The target is the bacterial large ribosomal subunit protein bL17.

Target sequence: MRHRNTKRKLGRKTGPRVSMLRNLVESVILYESIQTTKAKAKEARKIVEKLITIGKKGDLASRRQLMKYLYTDLSVKKILEVLAPKYKNRKGGYTRVTLLGTRKGDGAEIVKLELV

Starting nanobody, numbered sequentially along its chain: EVQLVESGGGLVQAGGSLRLSCAASGSISGFYLMGWYRQAPGKQRVVVASILGRSLTYYSNSVKGRFTISRDNAKNTVYLQMNSLKPEDTAVYYCWLRRSVNSQYWGQGTQVTVSS

Here is the predicted structure of the unmutated complex.
């Protein structure tokens, strides 16, 4: 095991965290802007950019890859029909992270993750 | 704060047509998903159709080819044209709007009854 703290979070009790990350990623695709913690934004950003890069290939294998991760047909369509053409000539960097402030209570940094 | 007002429901014979309307008002900006859910007596509320942005659409399998969702951007209004109606389409139809994971709004619902 590589990360004992990650193991405790990724065990049977942490299944909802993977689902939450997938929901964040899908929301960035659909709504182009979300607010979340800096830590979650870093994770979601990597996946969003990977999914857009996959969509730019445009073949059947790429569609199947997107469908494995994304919950809705609409989010797959948005990548293939809107975002991939929009970023056709852009080599990565499809997202931007902006600091919004810190959350009271635990002091977590809150950021805006959005498509450029 | 967003308000949704539905209209166009009613009683129709099988094979007939109805057109539902949903006007959105209030603080609306950015990309948002609008659409329709329906709830038959004693059943869960289920998605019928949705539209994102200008023209990205989704239809449940039970209504594909019979229902068409469309949008008038100037009026912030979506329409559901329902053709070839069946008794199984009898339900309360709810307009729905979503702007993010935590920003969902529902209309009051409109009754559609399809008689055999």
């Amino acid at each position: 095991m590589r990360h004992r703290n990650t193991k405790r979070k990724l065990g049977r009790k942490t299944g909802p965290r993977v689902s939450m990350l997938r929901n964040l990623v899908e929301s960035v695709i659909l709504y182009e802007s979300i607010q979340t913690t800096k830590a979650k934004a870093k994770e979601a950003r990597k996946i969003v950019e990977k999914l857009i890069t996959i969509g730019k290939k445009g073949d059947l294998a790429s569609r199947r890859q997107l469908m494995k991760y994304l919950y809705t047909d609409l989010s797959v369509k948005k990548i293939l029909e809107v975002l991939a053409p929009k970023y056709k000539n852009r080599k990565g960097g499809y997202t931007r992270v902006t600091l919004l402030g810190t959350r009271k209570g635990d002091g977590a940094e809150i950021v805006k993750l959005e498509l450029v | 704060e967003v308000q949704l007002v539905e209209s166009g429901g009613g009683l129709v014979q099988a094979g007939g047509s109805l057109r539902l309307s949903c006007a959105a008002s209030g603080s609306i900006s950015g990309f948002y998903l609008m659409g329709w859910y329906r709830q038959a007596p004693g059943k869960q509320r289920v998605v019928v159709a949705s539209i994102l942005g200008r023209s990205l659409t989704y239809y449940s399998n039970s209504v594909k080819g019979r229902f068409t969702i469309s949008r008038d951007n100037a009026k912030n209004t979506v329409y559901l044209q329902m053709n070839s109606l069946k008794p199984e389409d009898t339900a309360v139809y709810y307009c729905w709007l979503r702007r993010s994971v935590n920003s969902q709004y529902w209309g009051q619902g409109t009754q559609v009854t399809v008689s055999s």

Every structure and binding effect described here was predicted by computation, and none was measured.

## Round 1: Arg98→Pro

The first swap, Arg98→Pro in the nanobody's CDR3 loop, lowered computed binding. Proline removes a long, positive side chain and restricts the backbone, but neither version had a dependable placement on the target, so the loss could not be tied to a contact. The starting design remained the template, the best design so far and the basis for the next swap.

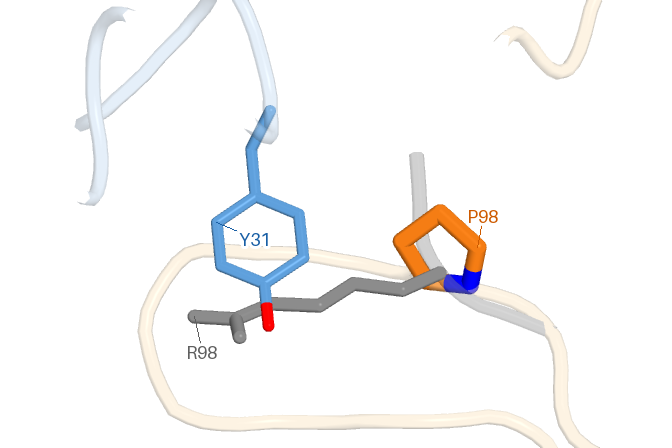
Arg98→Pro near target Tyr31, with the old binder laid onto the new pose; the old side chain is gray, the new one orange and target residues blue. Throughout, dashed lines are the polar contacts of just the one model drawn; the discussion ignores those that don't recur across predictions.

## Round 2: Ser100→Leu

With Ser100→Leu, also in CDR3, the modelled interface deteriorated. A small polar side chain became a larger, greasy one. The binding pose was uncertain both before and after, leaving the cause unknown, and serine stayed.

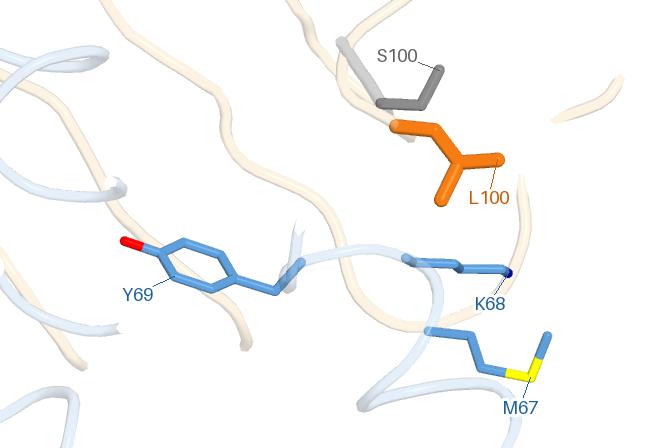
Ser100→Leu with target Met67, Lys68 and Tyr69, the old binder overlaid on the new pose.

## Round 3: Leu56→Val

Leu56→Val in CDR2 sent computed binding down. Valine is hydrophobic like leucine, but it is shorter and branches closer to the backbone. Lost reach may have mattered, though there were no trustworthy contacts to confirm it. The template kept its leucine.

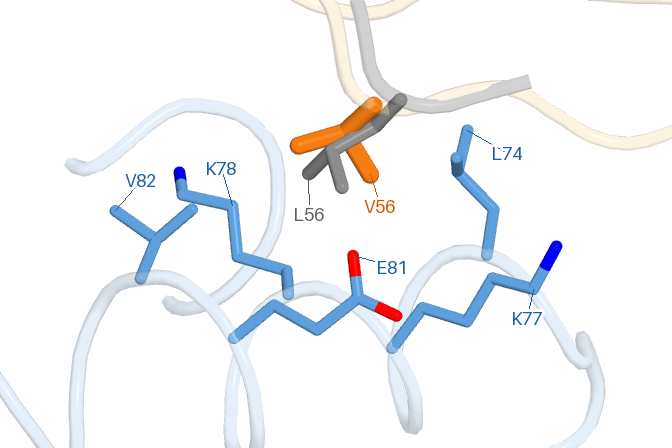
Leu56→Val beside target Leu74, Lys77, Lys78, Glu81 and Val82.

## Round 4: Arg98→Thr

Back in CDR3, Arg98→Thr made the modelled interface worse. Threonine can form hydrogen bonds, but it has neither the length nor the charge of arginine. The nanobody still lacked a well-defined position on the target, and the swap was dropped.

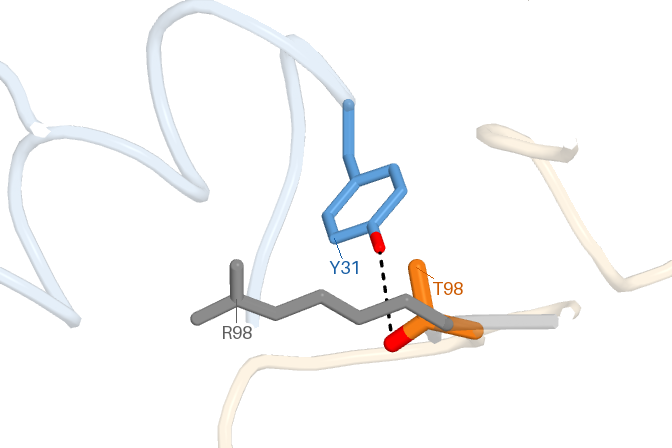
Arg98→Thr near target Tyr31, with the old binder superimposed on the new pose.

## Round 5: Ser50→Gly

Computed binding fell with Ser50→Gly in CDR2. Glycine removes the side chain and gives the backbone more freedom, which can loosen local structure. The poses were too uncertain to show whether that happened here, and the template was unchanged.

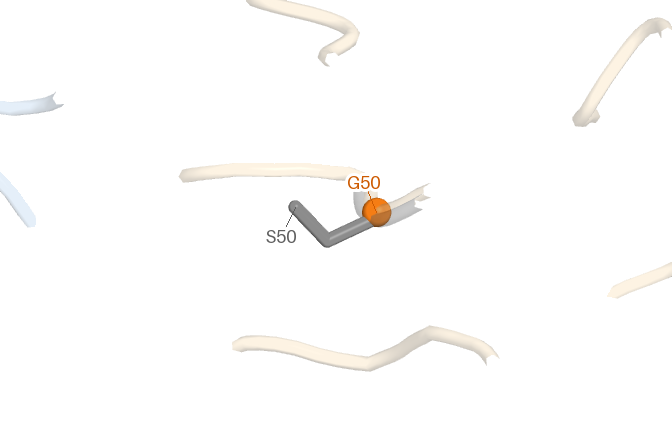
Ser50→Gly, with the old binder laid onto the new pose and no target residue near enough to draw.

## Round 6: Ser50→His

Ser50→His put a polar ring at the same position, and the modelled interface deteriorated. Both shrinking and enlarging this residue had now cost something, which hinted that serine suited the spot. Without a credible pose, no contact could support that idea. Serine was retained.

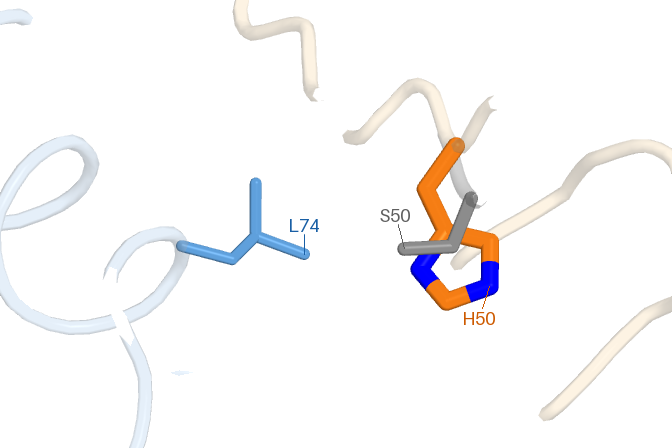
Ser50→His alongside target Leu74.

## Round 7: Phe31→Ser

In CDR1, Phe31→Ser reduced computed binding. The swap replaced a large aromatic ring with a small hydroxyl-bearing group. Once more, neither version settled convincingly on the target, so the drop went unexplained and the starting design carried on.

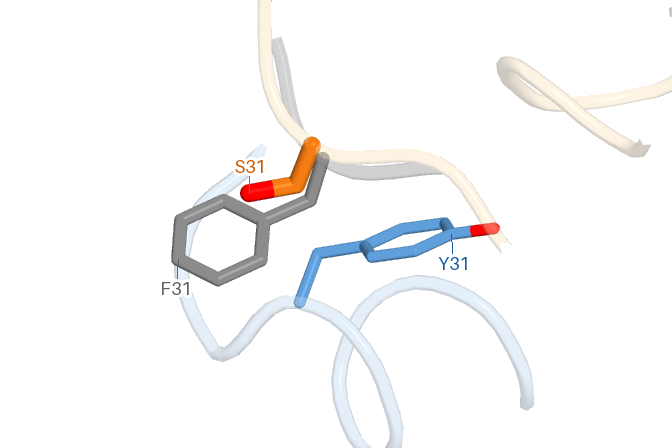
Phe31→Ser near target Tyr31, the old binder overlaid on the new pose.

## Round 8: Phe31→Lys

Phe31→Lys improved the modelled interface and gave the new template. For the first time, the nanobody had a pose reliable enough to interpret. Its Lys31, however, only grazed the target's Tyr31, and so slight a contact did not explain the gain.

Removing phenylalanine was evidently not sufficient, since serine had done that too. Lysine's length or charge may have favored this arrangement indirectly.

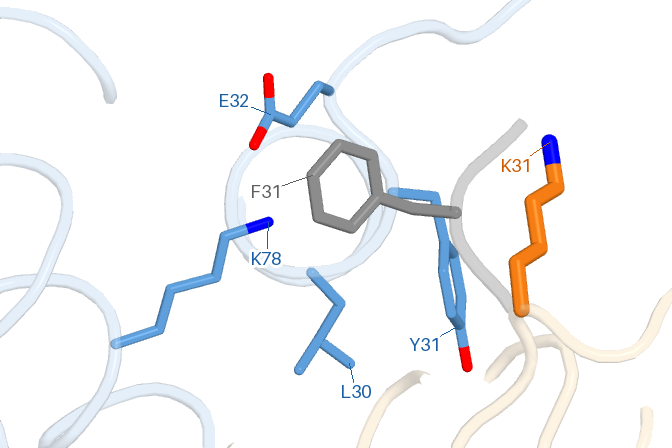
Phe31→Lys among target Leu30, Tyr31, Glu32 and Lys78.

## Round 9: Arg98→Glu

Computed binding dropped sharply with Arg98→Glu. In the template, the nanobody's Arg98 formed a salt bridge with target Glu26 and rested against both Glu26 and Leu30. It also made a backbone hydrogen bond with target Tyr31. All of these target residues are helical.

With glutamate, the pose was no longer reliable. The likely reason is that reversing the charge broke the salt bridge and set one acid against another. The swap was discarded.

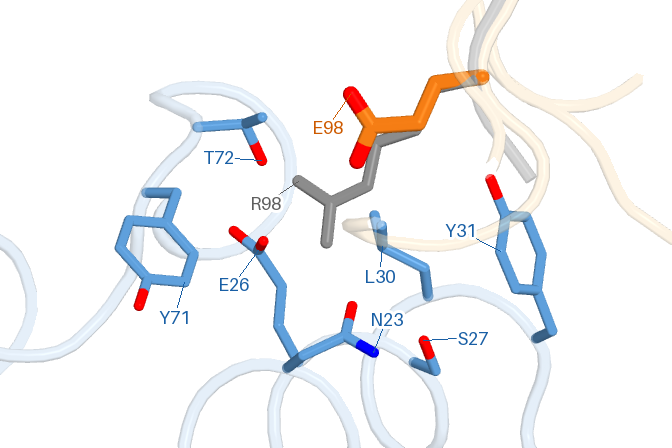
Arg98→Glu with target Glu26, Leu30, Tyr31 and their neighbors, the variant laid onto the earlier design's pose.

## Round 10: Arg98→Tyr

Arg98→Tyr raised computed binding. The salt bridge to target Glu26 gave way to a hydrogen bond with the same residue. Tyrosine preserved the packing against Glu26 and Leu30 and the backbone hydrogen bond with Tyr31, and it added contact with Thr72 in a target loop.

A positive charge was therefore not essential here. Tyrosine probably worked because its hydroxyl could satisfy the acid while its flat ring covered more of the surrounding surface. The design with Lys31 and Tyr98 became the template.

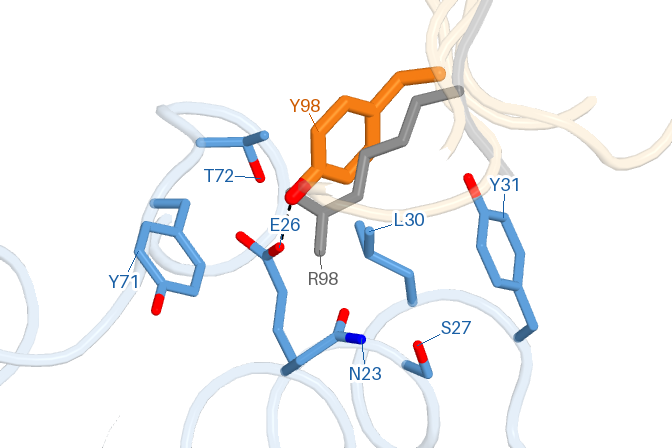
Arg98→Tyr amid target Glu26, Leu30, Tyr31, Thr72 and nearby residues.

## Round 11: Ser100→Ala

Ser100→Ala left the modelled interface essentially unchanged. The nanobody's serine had only brushed target Asn23 and Ser27, and alanine kept just the faint contact with Ser27. The hydroxyl apparently contributed little. With nothing gained, the template held on to Ser100.

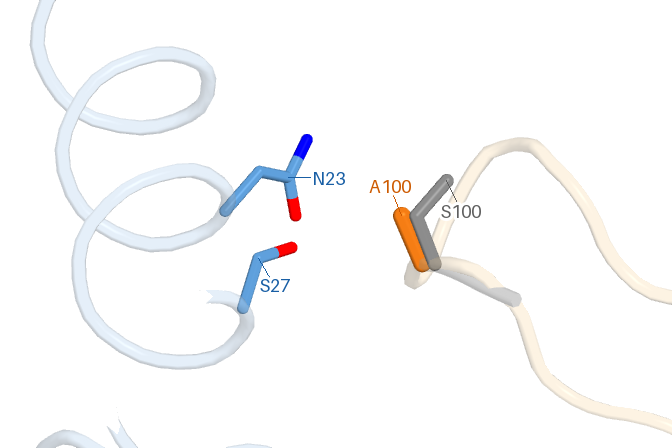
Ser100→Ala next to target Asn23 and Ser27.

## Round 12: Tyr58→Leu

The modelled interface improved with Tyr58→Leu in CDR2. Both side chains lay against target Asp73 and Leu74, so a change of partners could not account for the result. One possibility is that the smaller, nonpolar leucine fitted more comfortably beside Leu74. Leu58 joined Lys31 and Tyr98 in the template.

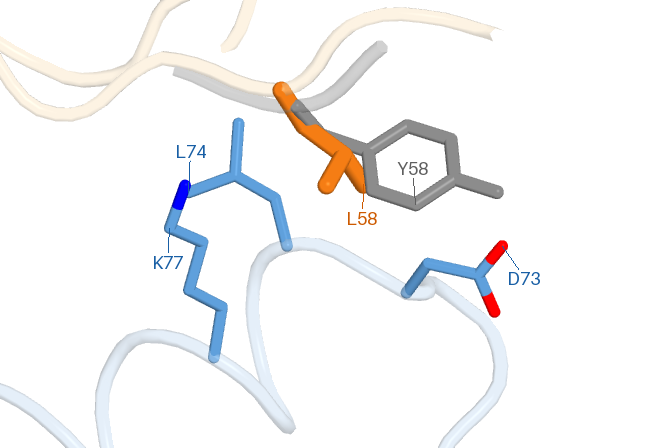
Tyr58→Leu beside target Asp73, Leu74 and Lys77.

## Round 13: Tyr98→Ile

After Tyr98→Ile, computed binding went down steeply. Tyrosine had hydrogen-bonded to target Glu26 and nestled against Leu30 and Thr72. The isoleucine version had no dependable pose, and Tyr98 stayed.

Isoleucine offers hydrophobic surface, but its side chain cannot donate a hydrogen bond. The series suggested that this position needs both reach and a donor for Glu26. Arginine and tyrosine have both, threonine is short, and proline, glutamate and isoleucine lack a side-chain donor. Proline and threonine were tested before a clear pose existed, so they are weaker evidence.

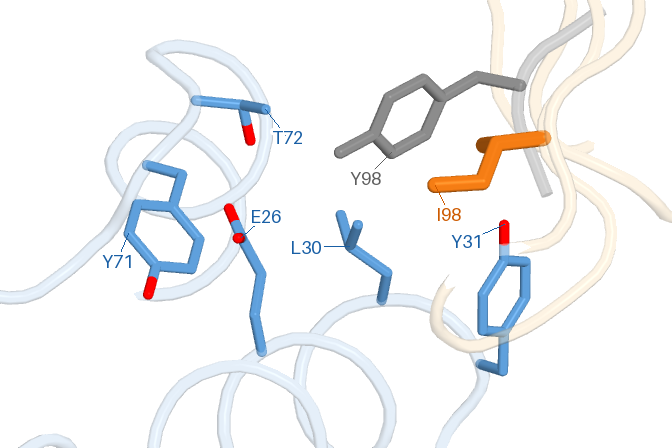
Tyr98→Ile with target Glu26, Leu30, Tyr31, Tyr71 and Thr72.

## Round 14: Arg99→Lys

Computed binding held about level with Arg99→Lys in CDR3. Each side chain made only glancing contact with target Ser27 and Tyr31. Trading one long, positive residue for another probably disturbed little at such a peripheral spot, though it did not test whether the charge mattered. Arg99 remained.

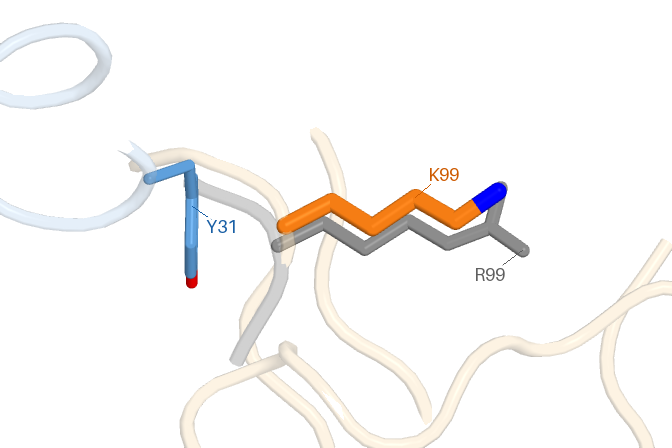
Arg99→Lys near target Tyr31.

## Round 15: Leu33→Trp

Leu33→Trp in CDR1 caused a large deterioration in the modelled interface. The nanobody's Leu33 had sat against target Leu30, Thr72 and Leu74, with a backbone hydrogen bond to target Tyr31. With tryptophan, the placement on the target became uncertain.

Leucine seems well matched to this largely hydrophobic patch, and tryptophan's rigid double ring was probably too big for the space. The template kept Leu33.

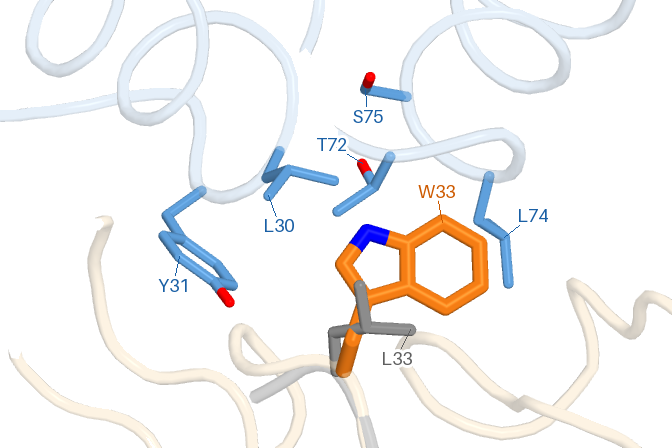
Leu33→Trp with target Leu30, Tyr31, Thr72, Leu74 and Ser75, the variant overlaid on the earlier design's pose.

## Round 16: Ser100→Leu

Ser100→Leu, the swap from round 2 now made on the current template, cut computed binding severely. Like serine, leucine made only marginal contact with target Asn23 and Ser27, so the contacts did not explain the size of the loss.

Alanine had been tolerated, whereas leucine had hurt in both backgrounds. That pattern suggests a preference for a small residue, perhaps to preserve the shape of CDR3. Serine stayed.

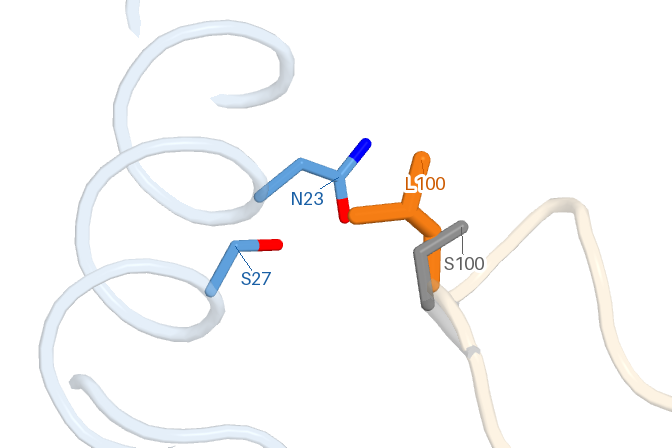
Ser100→Leu alongside target Asn23 and Ser27.

## The final design

The best design overall was the template from round 12, carrying Phe31→Lys, Tyr58→Leu and Arg98→Tyr. Its computed binding was far better than that of the starting nanobody, and its interface was predicted with confidence.

Final sequence: EVQLVESGGGLVQAGGSLRLSCAASGSISGKYLMGWYRQAPGKQRVVVASILGRSLTLYSNSVKGRFTISRDNAKNTVYLQMNSLKPEDTAVYYCWLYRSVNSQYWGQGTQVTVSS

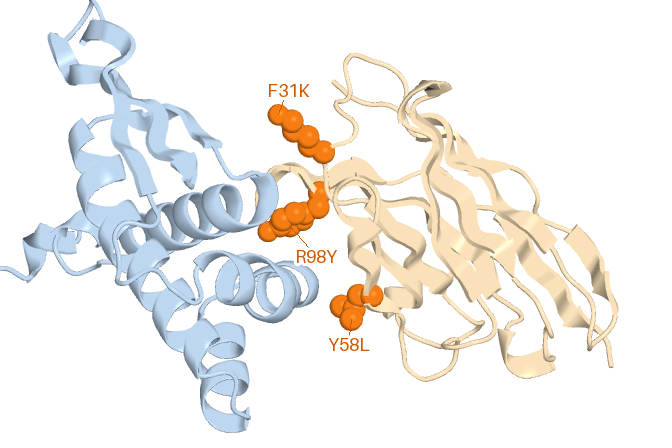
The whole final complex, with the target in pale blue, the binder in pale orange and the side chains that differ from the start as orange spheres.

## What bL17 wants from a binder

The predictions favor hydrophobic packing around the target's Leu30, Tyr31 and Leu74, paired with a polar partner for its Glu26. At binder position 98, that means a long side chain able to donate a hydrogen bond. Tyrosine did best, bonding to Glu26 while covering Leu30 and Thr72.

Medium-sized hydrophobic residues carried much of the remaining modelled interface. Binder Leu33 lay against target Leu30, Thr72 and Leu74, and binder Leu58 against Asp73 and Leu74. Binder Leu56 met target Leu74, Lys77, Lys78 and Val82, while binder Leu52 met Leu30, Tyr31 and Leu74. Backbone hydrogen bonds linked binder positions 33 and 98 to target Tyr31, and binder Thr57 to target Lys77. Binder Tyr32 rested on target Tyr31, and binder Val101 on Asn23 and Tyr71. Positions 32, 52, 57 and 101 were never varied, so their preferences remain untested.

Away from the main contacts, the predictions favor lysine at binder position 31 and a small residue at 100, and they accept either arginine or lysine at 99. They argue most strongly against an acidic or purely hydrophobic side chain at 98, tryptophan at 33 and leucine at 100. More tentatively, since those swaps were made without a reliable pose, they also favor keeping Ser50 and not shortening Leu56.